# Mutating a minibinder against primosomal replication protein N

The target was bacterial primosomal replication protein N (PriB), which helps restart stalled DNA replication. The site lay across several β-strands and their adjoining loops, offering serines, histidines, small hydrophobic patches and positively charged side chains.

Target sequence: MTTNRLVLSGTVCKAPKRSVSPAGIPHCQFVLEHRSVQQEAGFQRQAWCRIVVVLSGQASQANTHRLVVGSNLMASGFITQHQTRNGLNQLVLHAEQIEFIDSGDKPHGTLFPSS

Starting binder, 74 residues: SRERARVVAKYSDAFEVMVRQIRKVRFTDGNYLEQWEIIDEFEELAKKQGISEEEFELLEDVLFEEMMEHIRNS

All structures and outcomes here are computed predictions, and none was tested experimentally. Each step mutated the parent, meaning the best design up to that point.

## Step 1: Y32→R

Binder Y32, in helix 2, rested against target H27 and V54. Judged against the parent, the Y32→R variant's predicted hold was far looser, and it was dropped. No reliable bound structure emerged, but a flexible, charged chain was probably a poor substitute for the ring.

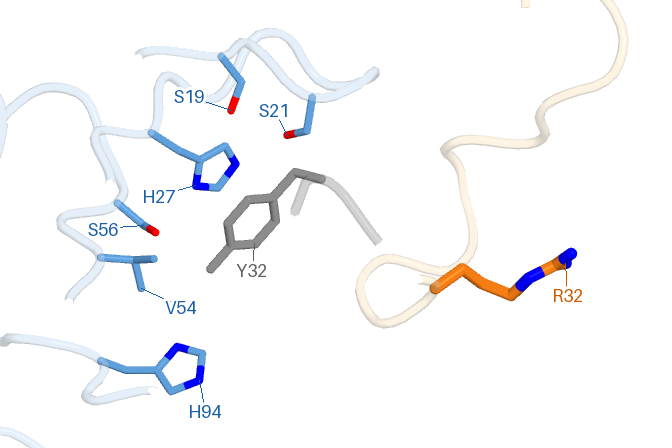
Y32→R overlaid on the parent's pose, with the old side chain gray, the new one orange, and target S19, S21, H27, V54, S56 and H94 blue. Throughout, dashed lines are the polar contacts of just the one model drawn; the text goes by what most predictions agree on, which may be fewer bonds.

## Step 2: Q21→E

Binder Q21, in helix 1, had no consistent contact with the target. Q21→E gave a tighter predicted binder, which became the parent. The glutamate had no consistent partner either, so contacts did not explain the gain, though extra negative charge may have suited this basic site.

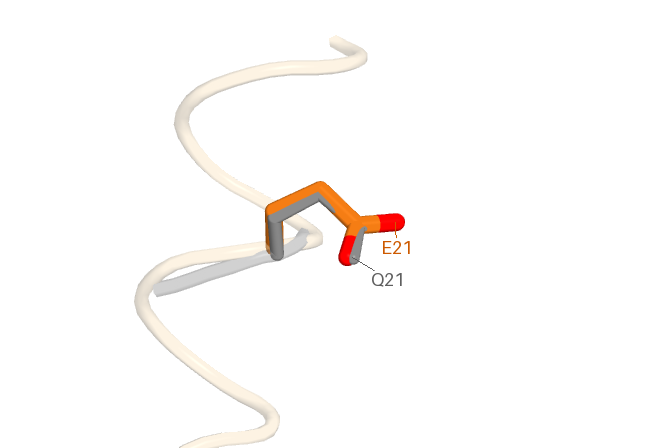
Q21→E, with no target residue near enough to be drawn.

## Step 3: E37→R

Binder E37, in helix 2, hydrogen-bonded to target H82 and the R85 backbone and lay against T84 and R85. With E37→R, the modelled interaction was severely undermined. The variant could not be placed reliably, plausibly because arginine removed a hydrogen-bond acceptor and brought positive charge toward target R85.

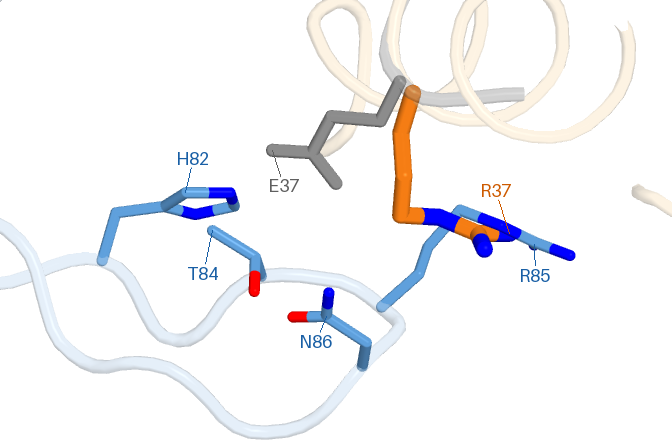
E37→R overlaid on the parent's pose, with target H82, T84, R85 and N86.

## Step 4: E34→D

Binder E34, in helix 2, leaned on target R85 and formed a salt bridge with it. When E34→D was introduced, predicted binding was essentially unchanged, and the parent was kept. Aspartate still touched R85 without the bridge, while binder E37 stopped packing against it. That particular salt bridge seemed dispensable.

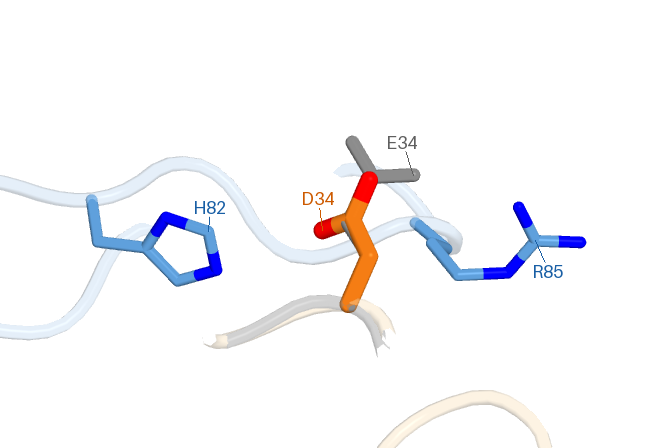
E34→D beside target H82 and R85.

## Step 5: Y32→L

In this parent, binder Y32 lay against target H27. Where Y32→L was made, computed affinity fell sharply. There was no dependable pose to inspect, but the result suggested that hydrophobicity alone could not replace tyrosine's flat ring and hydroxyl.

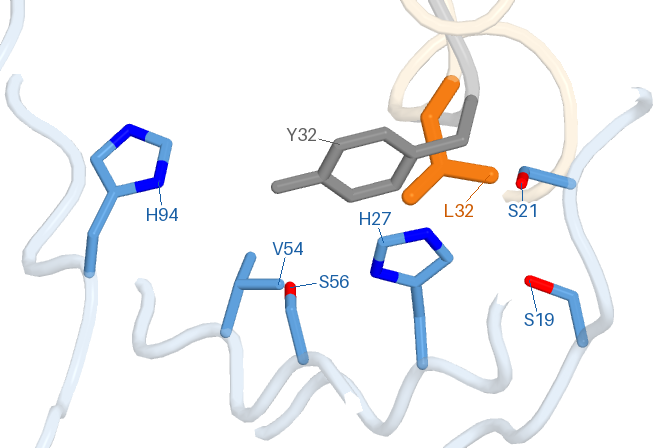
Y32→L among target S19, S21, H27, V54, S56 and H94.

## Step 6: Q35→S

Binder Q35, in helix 2, contacted target S19 and hydrogen-bonded to the V20 backbone. The Q35→S variant was predicted to bind far more weakly than the parent. Serine only grazed S19 and, although polar, was probably too short to reach the strand's backbone.

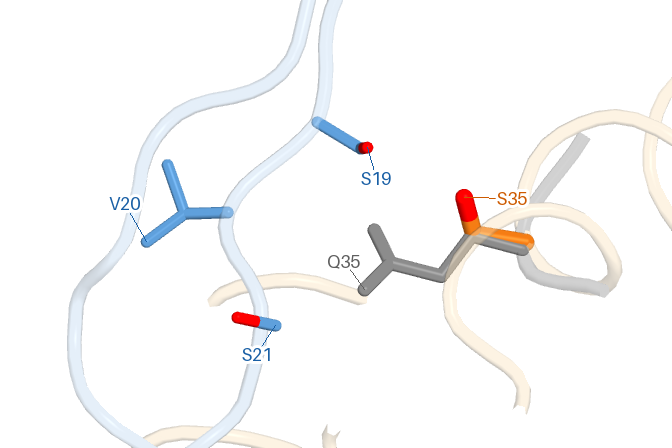
Q35→S beside target S19, V20 and S21.

## Step 7: D29→G

Binder D29, in the loop before helix 2, nestled against target S21 and A23, hydrogen-bonding to the serine and to the alanine's backbone. Compared with the parent, the D29→G variant's modelled grip was much looser. Glycine merely brushed target S21 and P22. Losing the carboxylate's hydrogen bonds was the likely cost, perhaps compounded by a floppier loop.

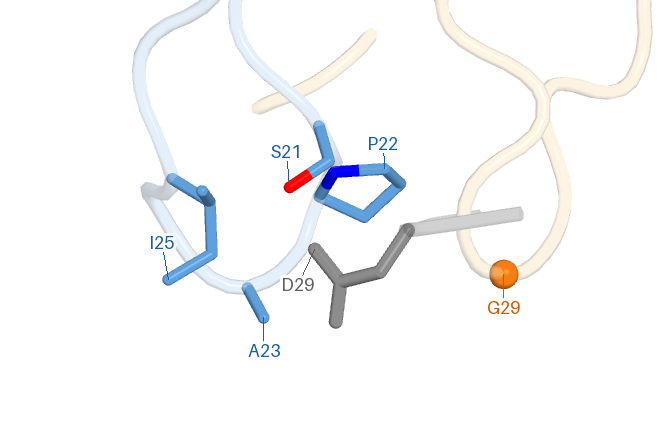
D29→G near target S21, P22, A23 and I25.

## Step 8: V25→P + E41→G

Binder V25, in a loop, made only faint contact with target R85, whereas E41 in helix 2 packed against it and formed a salt bridge. V25→P + E41→G produced a far looser predicted binder with no trustworthy pose. Proline might have distorted the loop, and glycine might have destabilized the helix besides removing the bridge, but their effects could not be separated.

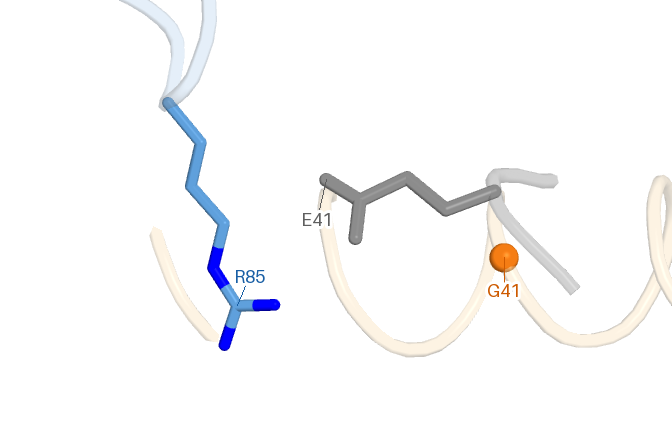
E41→G beside target R85.

## Step 9: E41→W

This step changed binder E41 alone, replacing that salt-bridge partner of target R85 with a large aromatic. Under E41→W, the computed interaction was about as strong as before, and the parent stayed.

Tryptophan lay against R85, while binder E34 lost its packing there. Binder D29 also picked up target I25, and binder Y32 gained hydrogen bonds to target S56 and H94. Either the bridge mattered little or the new contacts offset its loss.

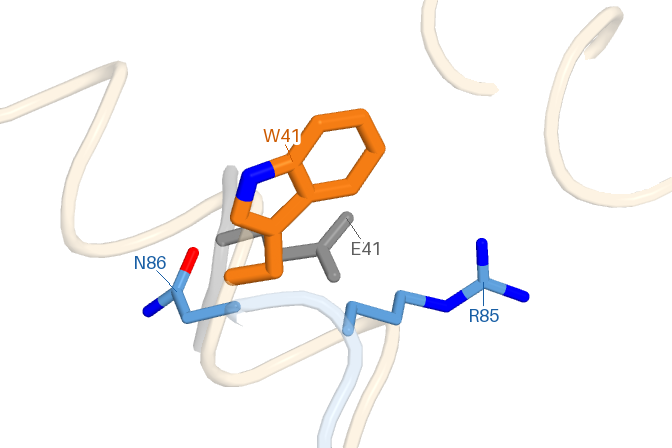
E41→W beside target R85 and N86.

## Step 10: W36→F

Binder W36, in helix 2, rested on target K17 and hydrogen-bonded to the R18 backbone. When W36→F was introduced, predicted binding improved, and the mutation was carried forward with Q21→E.

Phenylalanine gave up the hydrogen bond but settled across target K17, R18, S19, H27, C28 and Q29, suggesting that the smaller ring fitted these strands better. Elsewhere, binder Y32 gained hydrogen bonds to target S56 and H94. Target R85 acquired a salt bridge with binder E21 and lost its contacts with binder E34 and I38, so the benefit may have included a wider adjustment of the interface.

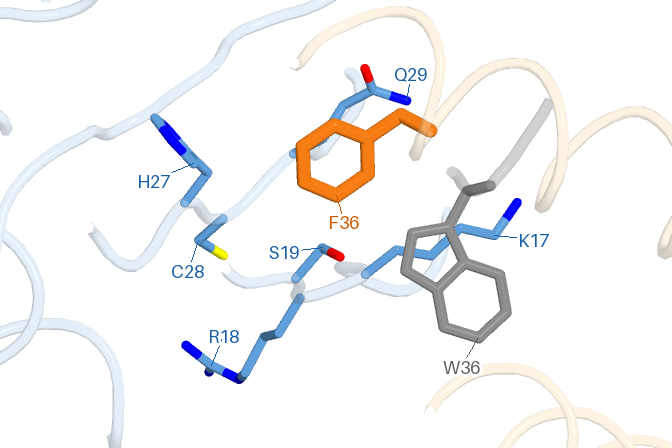
W36→F against target K17, R18, S19, H27, C28 and Q29.

## Step 11: I71→E

Binder I71, in helix 3, sat against target P22. With I71→E in place, expected affinity dropped steeply, and no convincing complex was obtained. Proline presents a nonpolar ring, which a carboxylate would probably cover poorly.

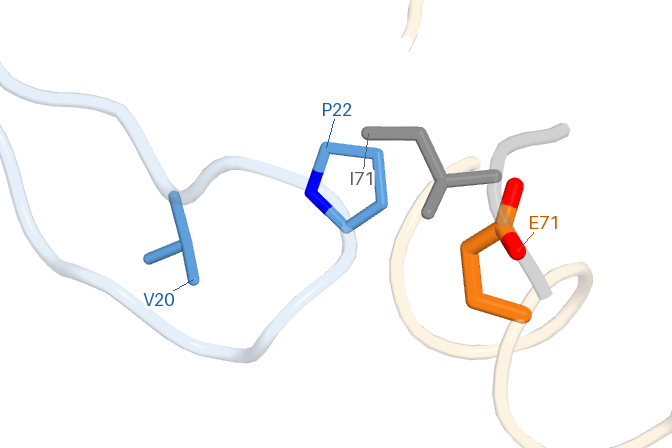
I71→E overlaid on the parent's pose, with target V20 and P22.

## Step 12: L33→E + F64→S

Binder L33, in helix 2, touched target H82 and V92, while binder F64, in helix 3, covered target S19. The L33→E + F64→S variant was predicted to bind more weakly than the parent. Glutamate kept H82 but lost V92, and serine only skimmed target R18. Reduced nonpolar packing was a plausible cause, though neither mutation was tested alone.

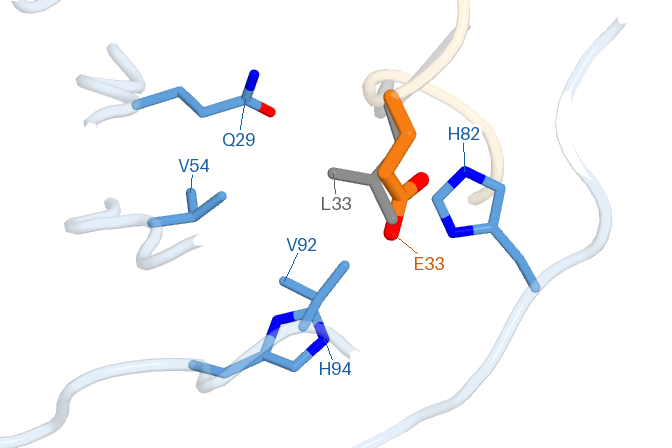
L33→E among target Q29, V54, H82, V92 and H94.

## Step 13: Y32→N

Binder Y32 now packed against target H27 and V54 and hydrogen-bonded to S56 and H94. Relative to the parent, the Y32→N variant's computed hold was far weaker.

Asparagine touched and hydrogen-bonded to H27 but missed the other partners. Binder Q35 and E37 lost hydrogen bonds to target S19 and the R85 backbone, respectively, and nearby packing shifted. Together with the arginine and leucine results, this suggested a need for tyrosine's combination of ring, reach and polar tip.

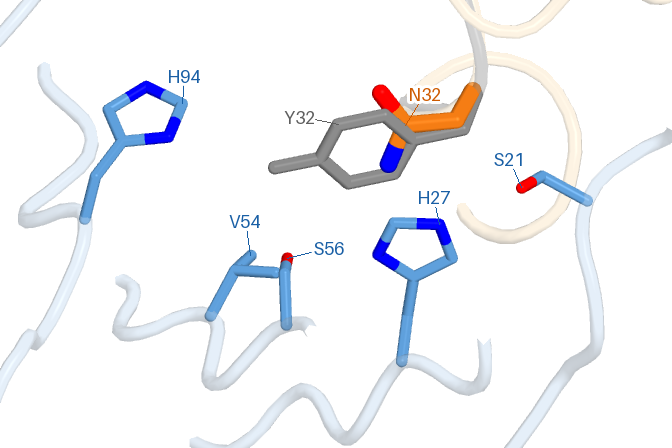
Y32→N among target S21, H27, V54, S56 and H94.

## Step 14: E37→D + S74→Q

Binder E37 still hydrogen-bonded to target H82 and the R85 backbone and contacted T84 and R85, while the binder's C-terminal S74 had no regular partner. E37→D + S74→Q yielded a tighter predicted binder, and both mutations entered the parent.

Aspartate kept those contacts and added packing against H82, and binder I38 returned to R85. The new glutamine only brushed target P22. The shorter acid may have allowed a snugger fit, but neither mutation could be credited individually.

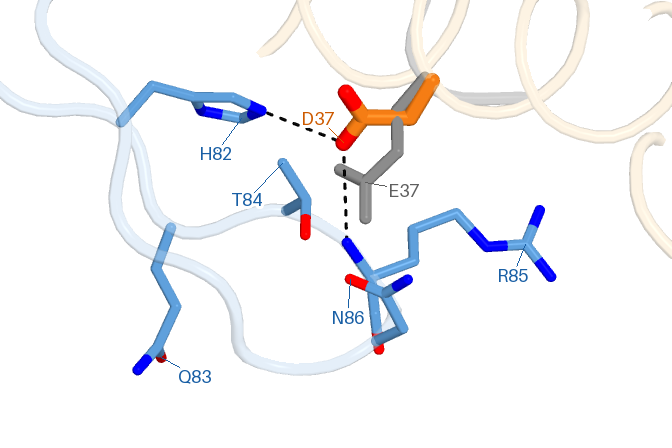
E37→D beside target H82, Q83, T84, R85 and N86.

## Step 15: Q35→I

Binder Q35 lay against target S19 and hydrogen-bonded to both S19 and the V20 backbone. Owing to Q35→I, the predicted interaction was badly undermined. Isoleucine kept the S19 packing but could not supply the hydrogen bonds, probably the main loss. Binder E21 and F64 also lost packing against target R85 and V20, respectively, although binder D29 gained target I25.

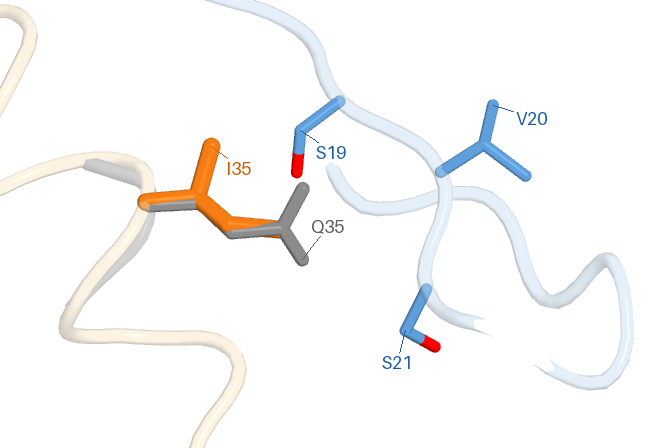
Q35→I beside target S19, V20 and S21.

## Step 16: F27→M + Q35→Y

Binder F27, in a loop, scarcely reached target P22, and binder Q35 had its hydrogen bonds to target S19 and V20. When F27→M + Q35→Y was introduced, modelled binding was greatly weakened.

Methionine packed against P22 and tyrosine against S19, but glutamine's hydrogen bonds were gone. Binder D61 gained a salt bridge to target R18 and binder M67 reached S19, while binder Y32 lost its bond to target S56 and binder M68 left V20. The other results at position 35 made tyrosine the likelier culprit, although a cost from methionine could not be excluded.

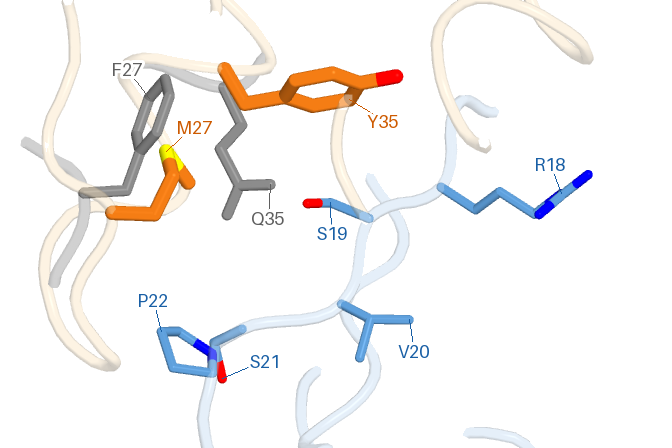
F27→M + Q35→Y near target R18, S19, V20, S21 and P22.

## Step 17: E21→R + D29→S

Binder E21 packed against target R85 in a salt bridge, and binder D29 hydrogen-bonded to target S21 and the A23 backbone. Where E21→R + D29→S was made, predicted affinity fell a long way.

Arginine still touched R85 but put like charges together, and serine made only glancing contact with target S21, P22 and A23. Binder D37 and I38 also lost their contacts with R85. Both repulsion and missing hydrogen bonds could have contributed.

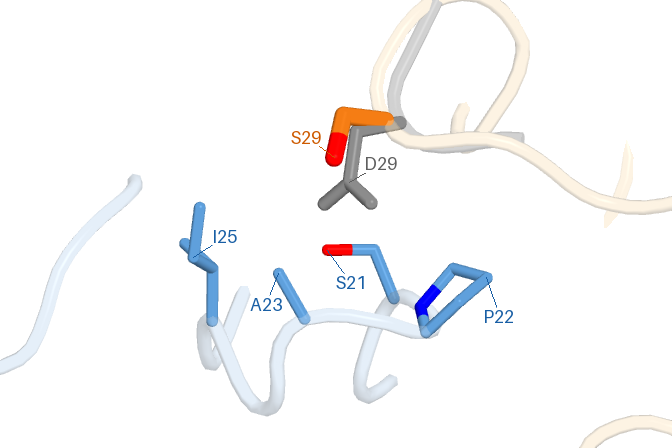
D29→S near target S21, P22, A23 and I25.

## The design with Q21→E + W36→F + E37→D + S74→Q

The best design of the series came from step 14. It carried these four mutations, had a confidently modelled interface, and was predicted to bind far better than the start.

Final sequence: SRERARVVAKYSDAFEVMVREIRKVRFTDGNYLEQFDIIDEFEELAKKQGISEEEFELLEDVLFEEMMEHIRNQ

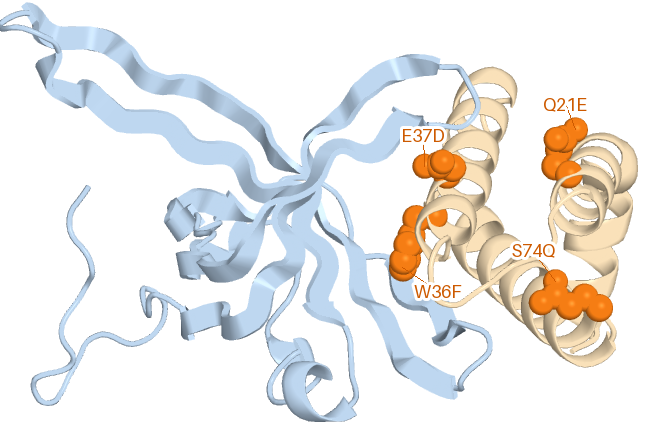
The final complex, with the target pale blue, the binder pale orange, and side chains that differ from the start as orange spheres.

## What this target wanted from a binder

The predictions favored an interface centered on binder helix 2. Tyrosine suited position 32, lying against target H27 and bonding to S56 and H94. Glutamine suited 35, reaching target S19 and the V20 backbone, and phenylalanine was preferred to tryptophan at 36, across the strands bearing target K17 and H27. On the flanks, the models favored aspartate at binder 29 for target S21 and A23, and nonpolar isoleucine at binder 71 for target P22. Hydrophobic residues at 33 and 64 were supported only as a pair.

The predictions also favored acids facing the target's basic patches. Binder E21 and E41 formed salt bridges with target R85, and binder D37 bonded to its backbone and to H82. Binder D40 and E43 paired with target K14 and K17, though neither was varied. Not every bridge appeared necessary, since 34 tolerated aspartate and 41 tolerated tryptophan.

The changes to avoid, on these predictions, were positive charge near target R85, an acid against target P22, loss of the tyrosine at binder 32, and side chains at 29 or 35 that could not hydrogen-bond to the target's backbone.